Supplementary Note: Residue replacements in a 65-residue minibinder against a TNase-like domain

The most distinctive feature of this site is a tryptophan on a helix of the target, a broad aromatic surface with lysines close by on either side. The target is a TNase-like domain-containing protein from Rhodobacterales, and the sequence used may be one domain of it. All structures and all binding outcomes described here were computed; none was measured.

Target sequence: MLLRGRVYVVDGDTITIRRPQIRLFGIDAPELNRPYGIKAKWALVSLCKGHLVAAEIVAQDDYGRTVAKCFLPDGRDLSAEMVKLGLAIDWPKFSGGRYGALEVPNARRKLWLADARQKGRLHVWERFEANQRAPAGGQGQGNSRH

Starting binder sequence: QKALEFSLEDTDGVSAKEFYEFFKKLEKEFGDNADEPEEVKIKKQKEMQKRMEKFVKEKRAKKAQ

This is the structural model for those sequences.
């Protein structure tokens, strides 16, 4: 299924087209409240500005988010572009390794929380996210739990 | 709805080139020192966000004239 439309950028790996939030396929970018998170958001805004983005829906994640391969009108893959900028890393479990060769040097050192999530250091990330959530209603788990 | 308040439409009045060039200027100005404390990095990107929002707001105001 293909969605095409006006993009609202949520963070470095999440956009909306019309109503649903769309997770960019196969990559992991920093959250807005983390180092490089706002920079990743603005880089994605810069890529998308002036364009209608085409989203090829490939799945829904465990939290009900739509996962899509997203393309600029010239055919560039937004996930690939974010990885080339050093503002996202490949997530081989979901991408099959599609973006690994595009990673810049030191990307995983700079985006260490995303790297740690992939390497199973989730408890550090979940503790941080729990401390950032309001006391009410929080489930105490990281962003990947929503 | 508030979660998407600063979207691509909030940058109307700024060309893609102007946006990219100002963003790159701010990146160079604020630097990228991976060894800085996390709080310092977060403070820098919050200031960078304010500078970008001000830039866009000023450009939109001039275009509306």
């Amino acid at each position: 299924m293909l969605l095409r439309g006006r993009v609202y950028v949520v963070d470095g790996d999440t956009i909306t087209i019309r109503r649903p939030q769309i997770r960019l396929f196969g990559i992991d970018a920093p959250e807005l409240n983390r180092p490089y998170g706002i920079k990743a958001k603005w880089a994605l805004v810069s890529l998308c500005k002036g364009h209608l983005v085409a989203a090829e829906i490939v799945a829904q994640d465990d939290y009900g988010r739509t996962v899509a391969k997203c393309f600029l009108p010239d055919g560039r893959d937004l996930s690939a572009e974010m990885v080339k900028l050093g503002l996202a890393i490949d997530w081989p479990k979901f991408s099959g390794g599609r973006y690994g060769a595009l990673e810049v040097p030191n990307a995983r050192r700079k985006l260490w929380l995303a790297d740690a999530r992939q390497k199973g250091r989730l408890h550090v990330w979940e503790r941080f996210e729990a401390n950032q959530r309001a006391p009410a209603g929080g489930q105490g788990q990281g962003n990947s739990r929503h | 709805q508030k979660a998407l308040e600063f979207s691509l439409e909030d940058t109307d009045g700024v060309s893609a080139k102007e946006f990219y060039e100002f963003f790159k200027k701010l990146e160079k100005e604020f630097g990228d020192n991976a060894d800085e404390p996390e709080e310092v990095k977060i403070k820098k990107q919050k200031e960078m966000q304010k500078r970008m929002e001000k830039f866009v707001k000023e450009k939109r105001a001039k275009k509306a004239q």

The tryptophan is W42 of the target. In the starting model it was covered by binder residues F6, F19 and F23 from one side and by Q49 and M52 of the binder's second helix from the other. Around it lay three further regions of the target: K39, K49 and K110, which supply positive charge; the loop R34-P35-Y36, which runs into the helix beginning near G37 and offers backbone groups for hydrogen bonding; and the strand residues Y8 and V9. The binder met these with two helices and the loops before and between them. Each trial below was made on the parent, meaning the best design at that point, and was compared with it.

Trial 1 tested Q45->V, in the binder's second helix. In the parent, the side chain of Q45 hydrogen-bonded to the backbone of target residues R34, Y36 and G37, and lay against P35, Y36 and I38. If Q45->V went ahead, the parent was predicted to be much the better binder of the target, and it was retained. The model gave no dependable placement for the variant, so its contacts cannot be described. A likely reason is that valine, being nonpolar, cannot replace the hydrogen bonds of glutamine.

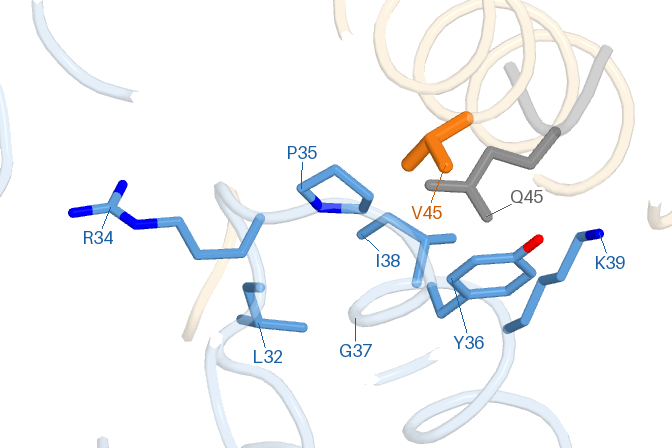
Close-up of Q45->V, with the old side chain gray, the new one orange and target residues, including R34, P35, Y36 and G37, blue. These views use one predicted model apiece and draw its polar contacts as dashes; the text goes by what most predictions agree on, which may be fewer bonds.

Trial 2 combined F23->R/Q49->M/M52->L. All three parent residues touched W42 of the target; F23 also met K39 and A43, and Q49 met I38 and hydrogen-bonded to W42. For the binder carrying F23->R/Q49->M/M52->L, the association with the target was predicted to be strongly disfavored relative to the parent, which stayed in place. Again there was no reliable pose to read. Arginine in place of phenylalanine would put positive charge near K39, a plausible source of trouble, but the three replacements were not separated.

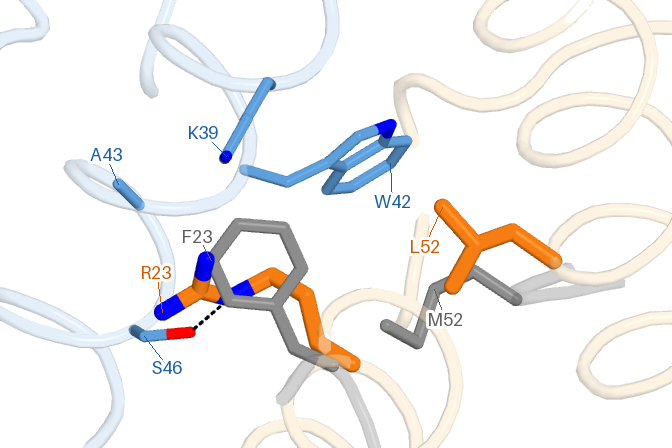
Close-up of F23->R and M52->L, with target residues K39, W42, A43 and S46.

Trial 3 combined D10->Q/K41->A/I42->V. D10, in a binder loop, had no steady contact with the target, while K41 and I42, in the second helix, both rested against P35. The D10->Q/K41->A/I42->V variant was a keeper, predicted to bind the target better, and it became the new parent. Q10 now touched Y8 and V9, and its side chain hydrogen-bonded to the backbone of V9. A41 kept its contact with P35, and V42 touched both R34 and P35. The added polar contact at Q10 may have contributed, but the trial cannot divide the credit among the three.

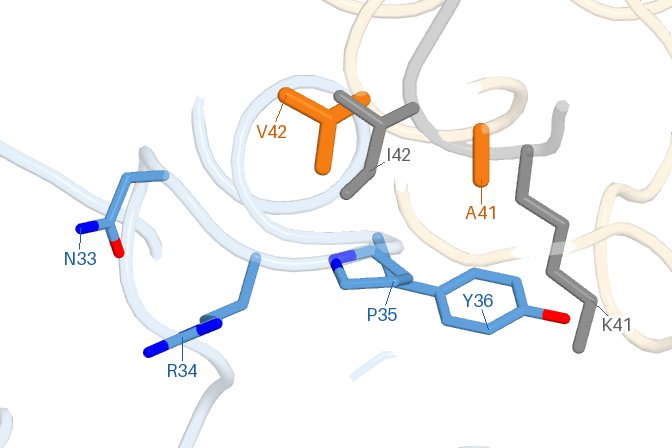
Close-up of K41->A and I42->V, with target residues N33, R34, P35 and Y36.

Trial 4 combined T11->M/F23->I/D32->Q. T11 hydrogen-bonded to K49 through both its backbone and its side chain; F23 covered W42 and A43; D32 hydrogen-bonded to Y36 and formed a salt bridge with K110. For T11->M/F23->I/D32->Q, binding to the target was predicted to be far lower, and the parent was kept. No trustworthy pose was obtained. The set removed a hydrogen-bonding side chain, an aromatic ring and a negative charge at once, so any of these losses could be responsible.

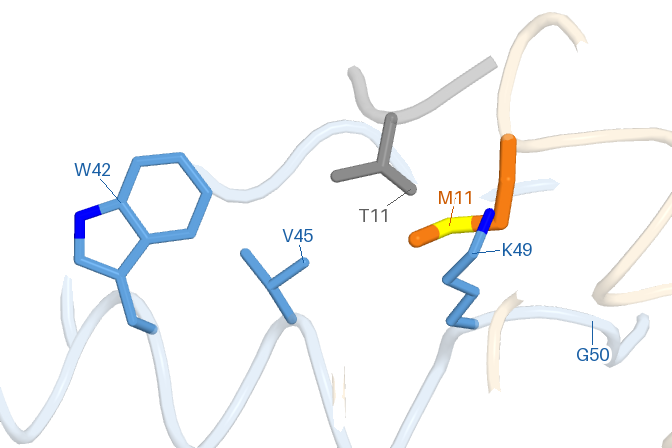
Close-up of T11->M, laid onto the earlier design's pose, with target residues W42, V45, K49 and G50.

Trial 5 tested S7->D, in the loop near the binder's start. S7 made only slight contact with R6 of the target. If S7->D went ahead, the parent was predicted to be the better binder of the target, and it was retained. D7 had no steady contact, even though an acid might have been expected to suit a nearby arginine. Elsewhere, D32 gained a salt bridge with K39 and contacts with Y36 and K110, while V42 lost its contact with R34. These changes do not account for the poorer result.

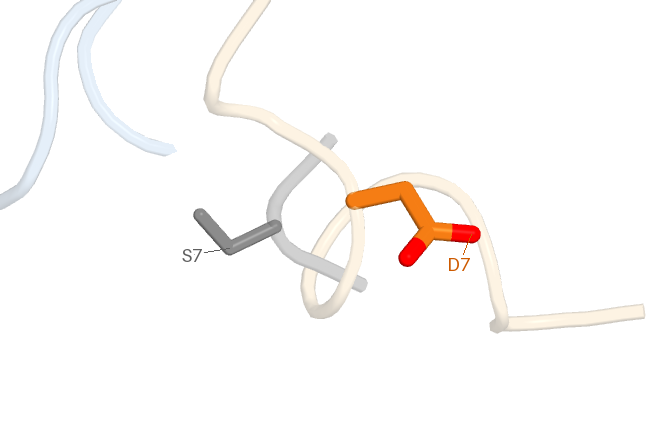
Close-up of S7->D, with the old binder laid onto the new pose and no target residue close enough to be drawn.

Trial 6 tested E18->D, in the first helix, where E18 had no steady contact with the target. For the binder carrying E18->D, the association with the target was predicted to be disfavored relative to the parent, which stayed in place. D18 touched nothing on the target either. At a distance, A34 lost a backbone hydrogen bond to Y36 and V42 lost its contact with R34, while D32 gained contacts with Y36 and K39. How a replacement outside the interface would cause this is not evident from the contacts.

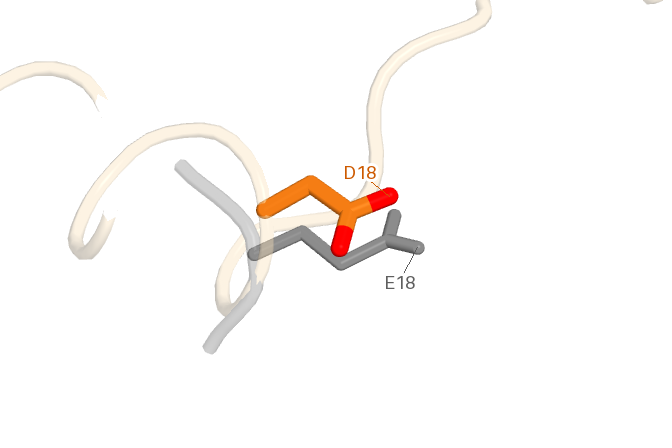
Close-up of E18->D, with no target residue close enough to be drawn.

Trial 7 returned to position 45 with Q45->E. In this parent, the side chain of Q45 hydrogen-bonded to the backbone of R34, Y36, G37, I38 and K39, and lay against P35, Y36 and I38. The Q45->E variant was a keeper, predicted to bind the target better, and it became the new parent. E45 kept the hydrogen bonds to the backbone of Y36, G37, I38 and K39, gave up the one to R34, and gained contact with the K39 side of the site. Glutamate is nearly the same size as glutamine but carries a negative charge, which probably suits the neighborhood of K39.

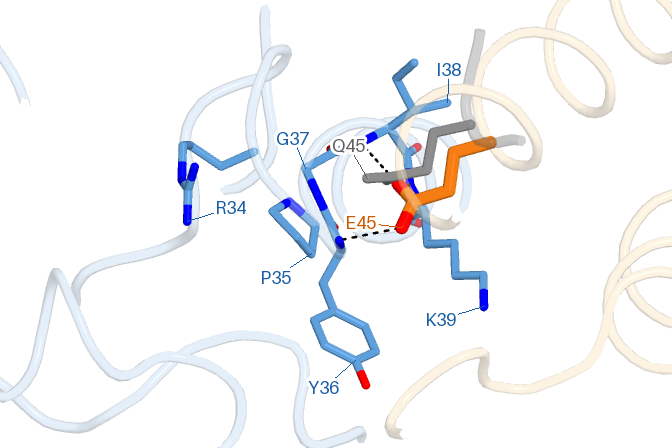
Close-up of Q45->E, with target residues R34, P35, Y36, G37, I38 and K39.

Trial 8 tested V42->I in the second helix. V42 rested against N33, R34 and P35 of the target. For V42->I, binding to the target was predicted to be steady, and the parent was not replaced. I42 kept R34 and P35 but lost N33, while M48 of the binder picked up a contact with K39. The two side chains are both nonpolar and differ by a single carbon, which fits the even result.

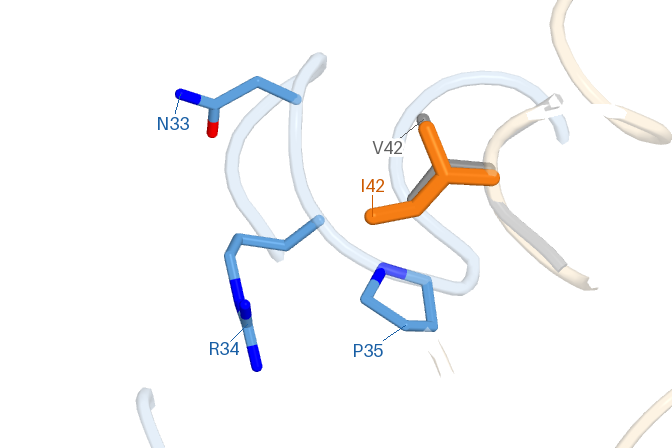
Close-up of V42->I, with target residues N33, R34 and P35.

Trial 9 tested Y20->K in the first helix, where Y20 only grazed S46 of the target. If Y20->K went ahead, the parent was predicted to be outperformed as a binder of the target, so the lysine variant became the new parent. The side chain of K20 hydrogen-bonded to the backbone of S46. E9 also came into contact with R6, and D32 gained a backbone hydrogen bond to Y36, while S7 lost its contact with Y8. The likely benefit is that a long, flexible, polar side chain made a defined contact where the tyrosine had made almost none.

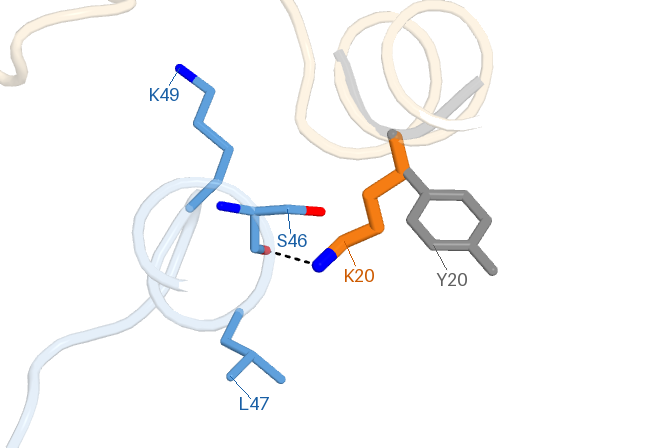
Close-up of Y20->K, with target residues S46, L47 and K49.

Trial 10 tested S7->D again, now in the parent carrying E45 and K20. S7 still made only marginal contact with R6. For the binder carrying S7->D, the association with the target was predicted to be on par with the parent, which was kept. D7 had no steady contact, and D32 lost its backbone hydrogen bond to Y36. The same replacement had been predicted worse in the earlier parent, so its effect appears to depend on the surrounding design; the contacts do not show why.

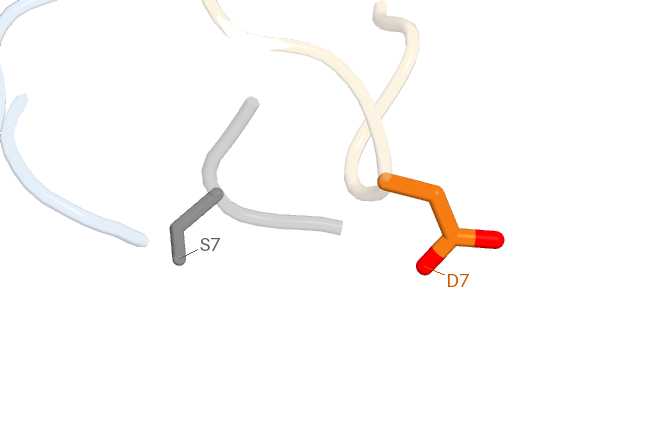
Close-up of S7->D, with the old binder laid onto the new pose and no target residue close enough to be drawn.

Trial 11 combined S15->T/D32->V/A41->L. S15 lay at the edge of K49 and A41 at the edge of P35. D32 did much more: its backbone hydrogen-bonded to Y36 and K39, and its side chain hydrogen-bonded to Y36 and formed a salt bridge with K110. The S15->T/D32->V/A41->L variant was a drop, predicted to bind the target far worse. The parent remained. T15 was as marginal as S15, V32 kept only a faint contact with Y36, and L41 reached P35 and Y36. The binder also shifted on the target. Valine cannot form a salt bridge, so D32->V is a reasonable suspect, though the trial did not isolate it.

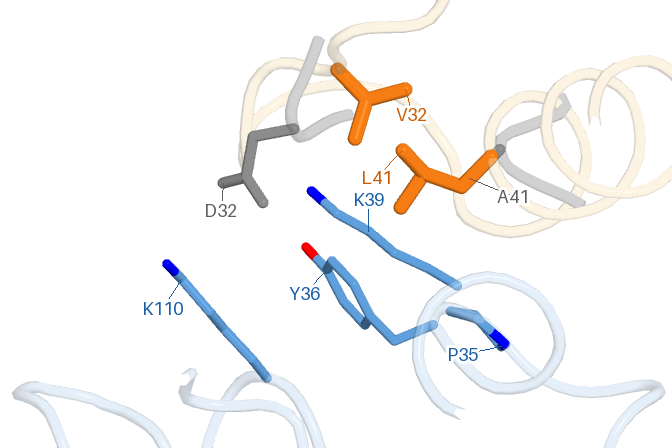
Close-up of D32->V and A41->L, with target residues P35, Y36, K39 and K110.

Trial 12 tested E27->M in the first helix. E27 had bridged to K39 in the starting model but had no steady contact in this parent. For E27->M, binding to the target was predicted to be steady, and the parent was kept. M27 lay against K39, and N33 of the binder gained a hydrogen bond to the same lysine. The flexible methionine may gain some contact with the lysine's carbon chain, but this brought no predicted advantage.

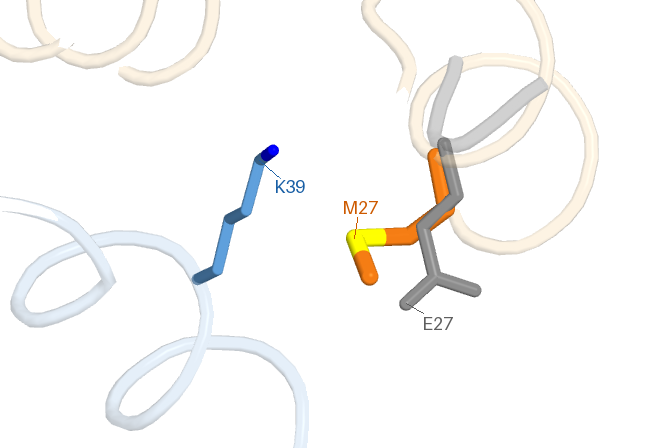
Close-up of E27->M, with target residue K39.

Trial 13 tested G31->M, in the loop between the helices, where the backbone of G31 hydrogen-bonded to K39 of the target. If G31->M went ahead, the parent was predicted to be much the better binder of the target, and it was retained. M31 kept only a trace of contact with K39, and the binder shifted. D32 lost its hydrogen bonds to Y36 and K39, though it gained a salt bridge with K39. Glycine has no side chain, so the bulk of methionine probably did not fit the loop's arrangement.

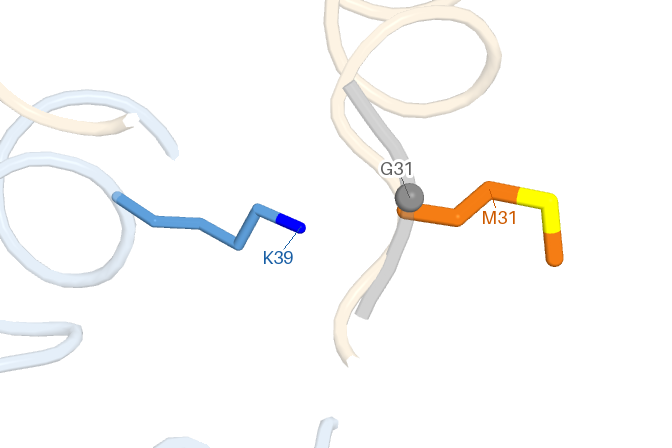
Close-up of G31->M, with the old binder laid onto the new pose and target residue K39.

Trial 14 tested Q10->M. Q10 touched Y8 and V9, and its side chain hydrogen-bonded to the backbone of V9. For the binder carrying Q10->M, the association with the target was predicted to be strongly disfavored relative to the parent, which stayed in place. M10 had no steady contact, the binder shifted, and D32 lost hydrogen bonds to Y36 and K39. Methionine is similar in length to glutamine but lacks its amide, so the lost hydrogen bond is the likeliest cause.

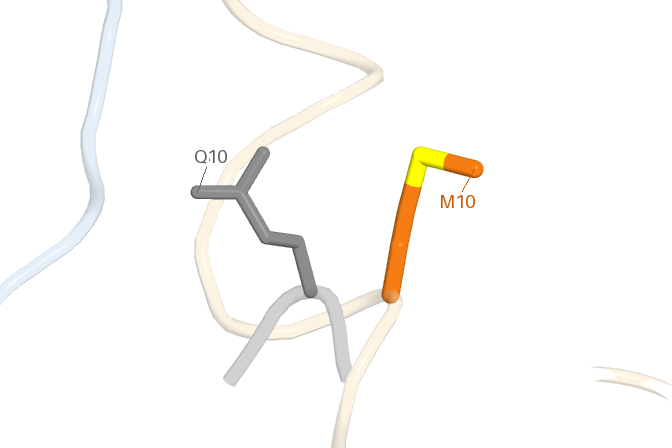
Close-up of Q10->M, with the old binder laid onto the new pose and no target residue close enough to be drawn.

Trial 15 tested E53->P, late in the second helix, where E53 lay against W42. The E53->P variant was a drop, predicted to bind the target far worse, and the parent remained. P53 lost the contact with W42; D32 lost its backbone hydrogen bonds, and E38 lost its hydrogen bond to W112. Proline disrupts helices, which probably disturbed more than the one contact.

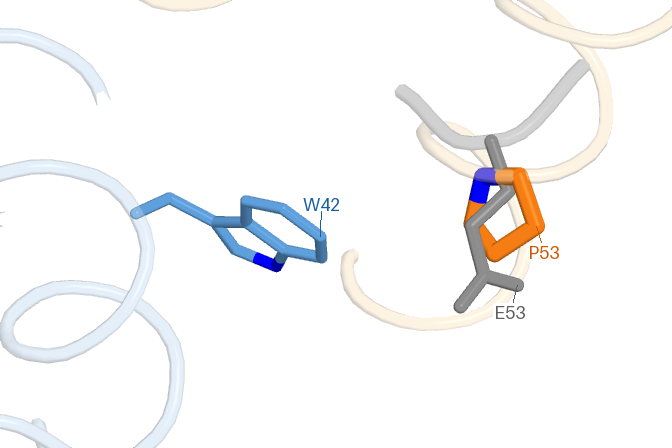
Close-up of E53->P, with target residue W42.

Trial 16 tested F23->Y in the first helix, where F23 covered W42 and A43. For F23->Y, binding to the target was predicted to be steady, so the parent was not replaced. Y23 kept both contacts and added S46, and F19 gained contact with K49. Tyrosine preserves the aromatic ring, which may be what matters most beside W42.

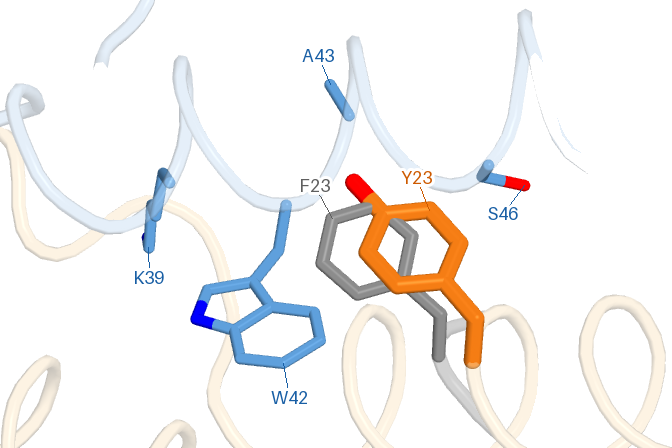
Close-up of F23->Y, with target residues K39, W42, A43 and S46.

Trial 17 tested E38->R in the second helix. E38 formed a salt bridge with R34, hydrogen-bonded to W112 and rested against P35. If E38->R went ahead, the parent was predicted to be much the better binder of the target, and it was retained. R38 touched P35, W112 and F128, but the salt bridge was gone, and D32 lost contacts with Y36. Placing a positive charge near R34, where a negative one had been, is the probable fault.

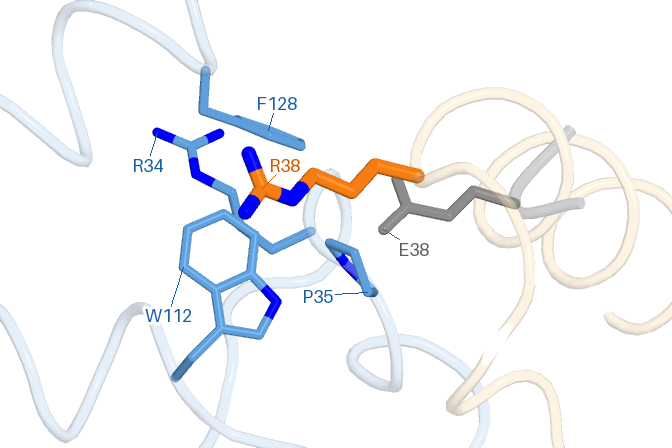
Close-up of E38->R, with target residues R34, P35, W112 and F128.

The best design overall was therefore the one from trial 9, carrying D10->Q, Y20->K, K41->A, I42->V and Q45->E. It was predicted to bind far better than the starting binder.

Final binder sequence: QKALEFSLEQTDGVSAKEFKEFFKKLEKEFGDNADEPEEVAVKKEKEMQKRMEKFVKEKRAKKAQ

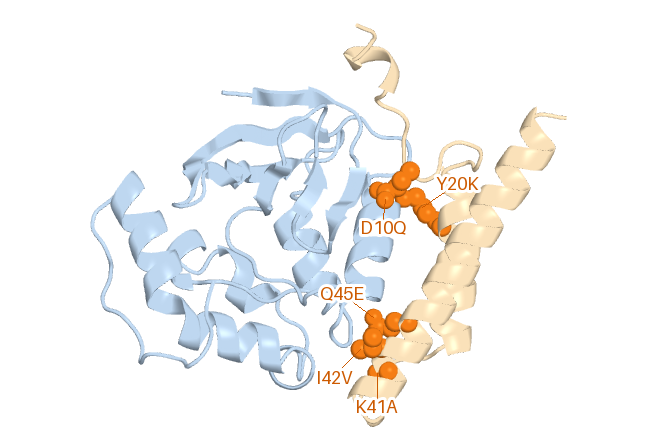
The whole final complex, with the target pale blue, the binder pale orange and the side chains that differ from the start shown as orange spheres.

Taken together, the predictions favor a binder that covers W42 while matching the polar groups around it. Position 45 carries much of the interface: it needs a side chain that can hydrogen-bond to the backbone from Y36 to K39, with glutamate preferred to glutamine and valine strongly disfavored. Position 38 calls for an acid facing R34, not arginine. Position 10 favors glutamine, which reaches the backbone of V9, over methionine. Position 20 favors lysine, which reaches the backbone of S46, over tyrosine.

Beside W42, position 23 accepts phenylalanine or tyrosine; arginine and isoleucine appeared there only in combinations that failed, so the case against them is suggestive. The same caution applies to keeping T11 near K49, D32 near Y36 and K110, and Q49 and M52 against W42. Glycine is favored over methionine at position 31, and proline should be avoided at position 53.

Other positions look more forgiving. Valine and isoleucine were equivalent at 42, as were glutamate and methionine at 27. Aspartate at 7 was worse in one parent and neutral in another, never better. Position 41 remains unresolved, because it changed only alongside others. Finally, E18->D was predicted to be harmful without touching the target, a reminder that contacts alone do not explain every result.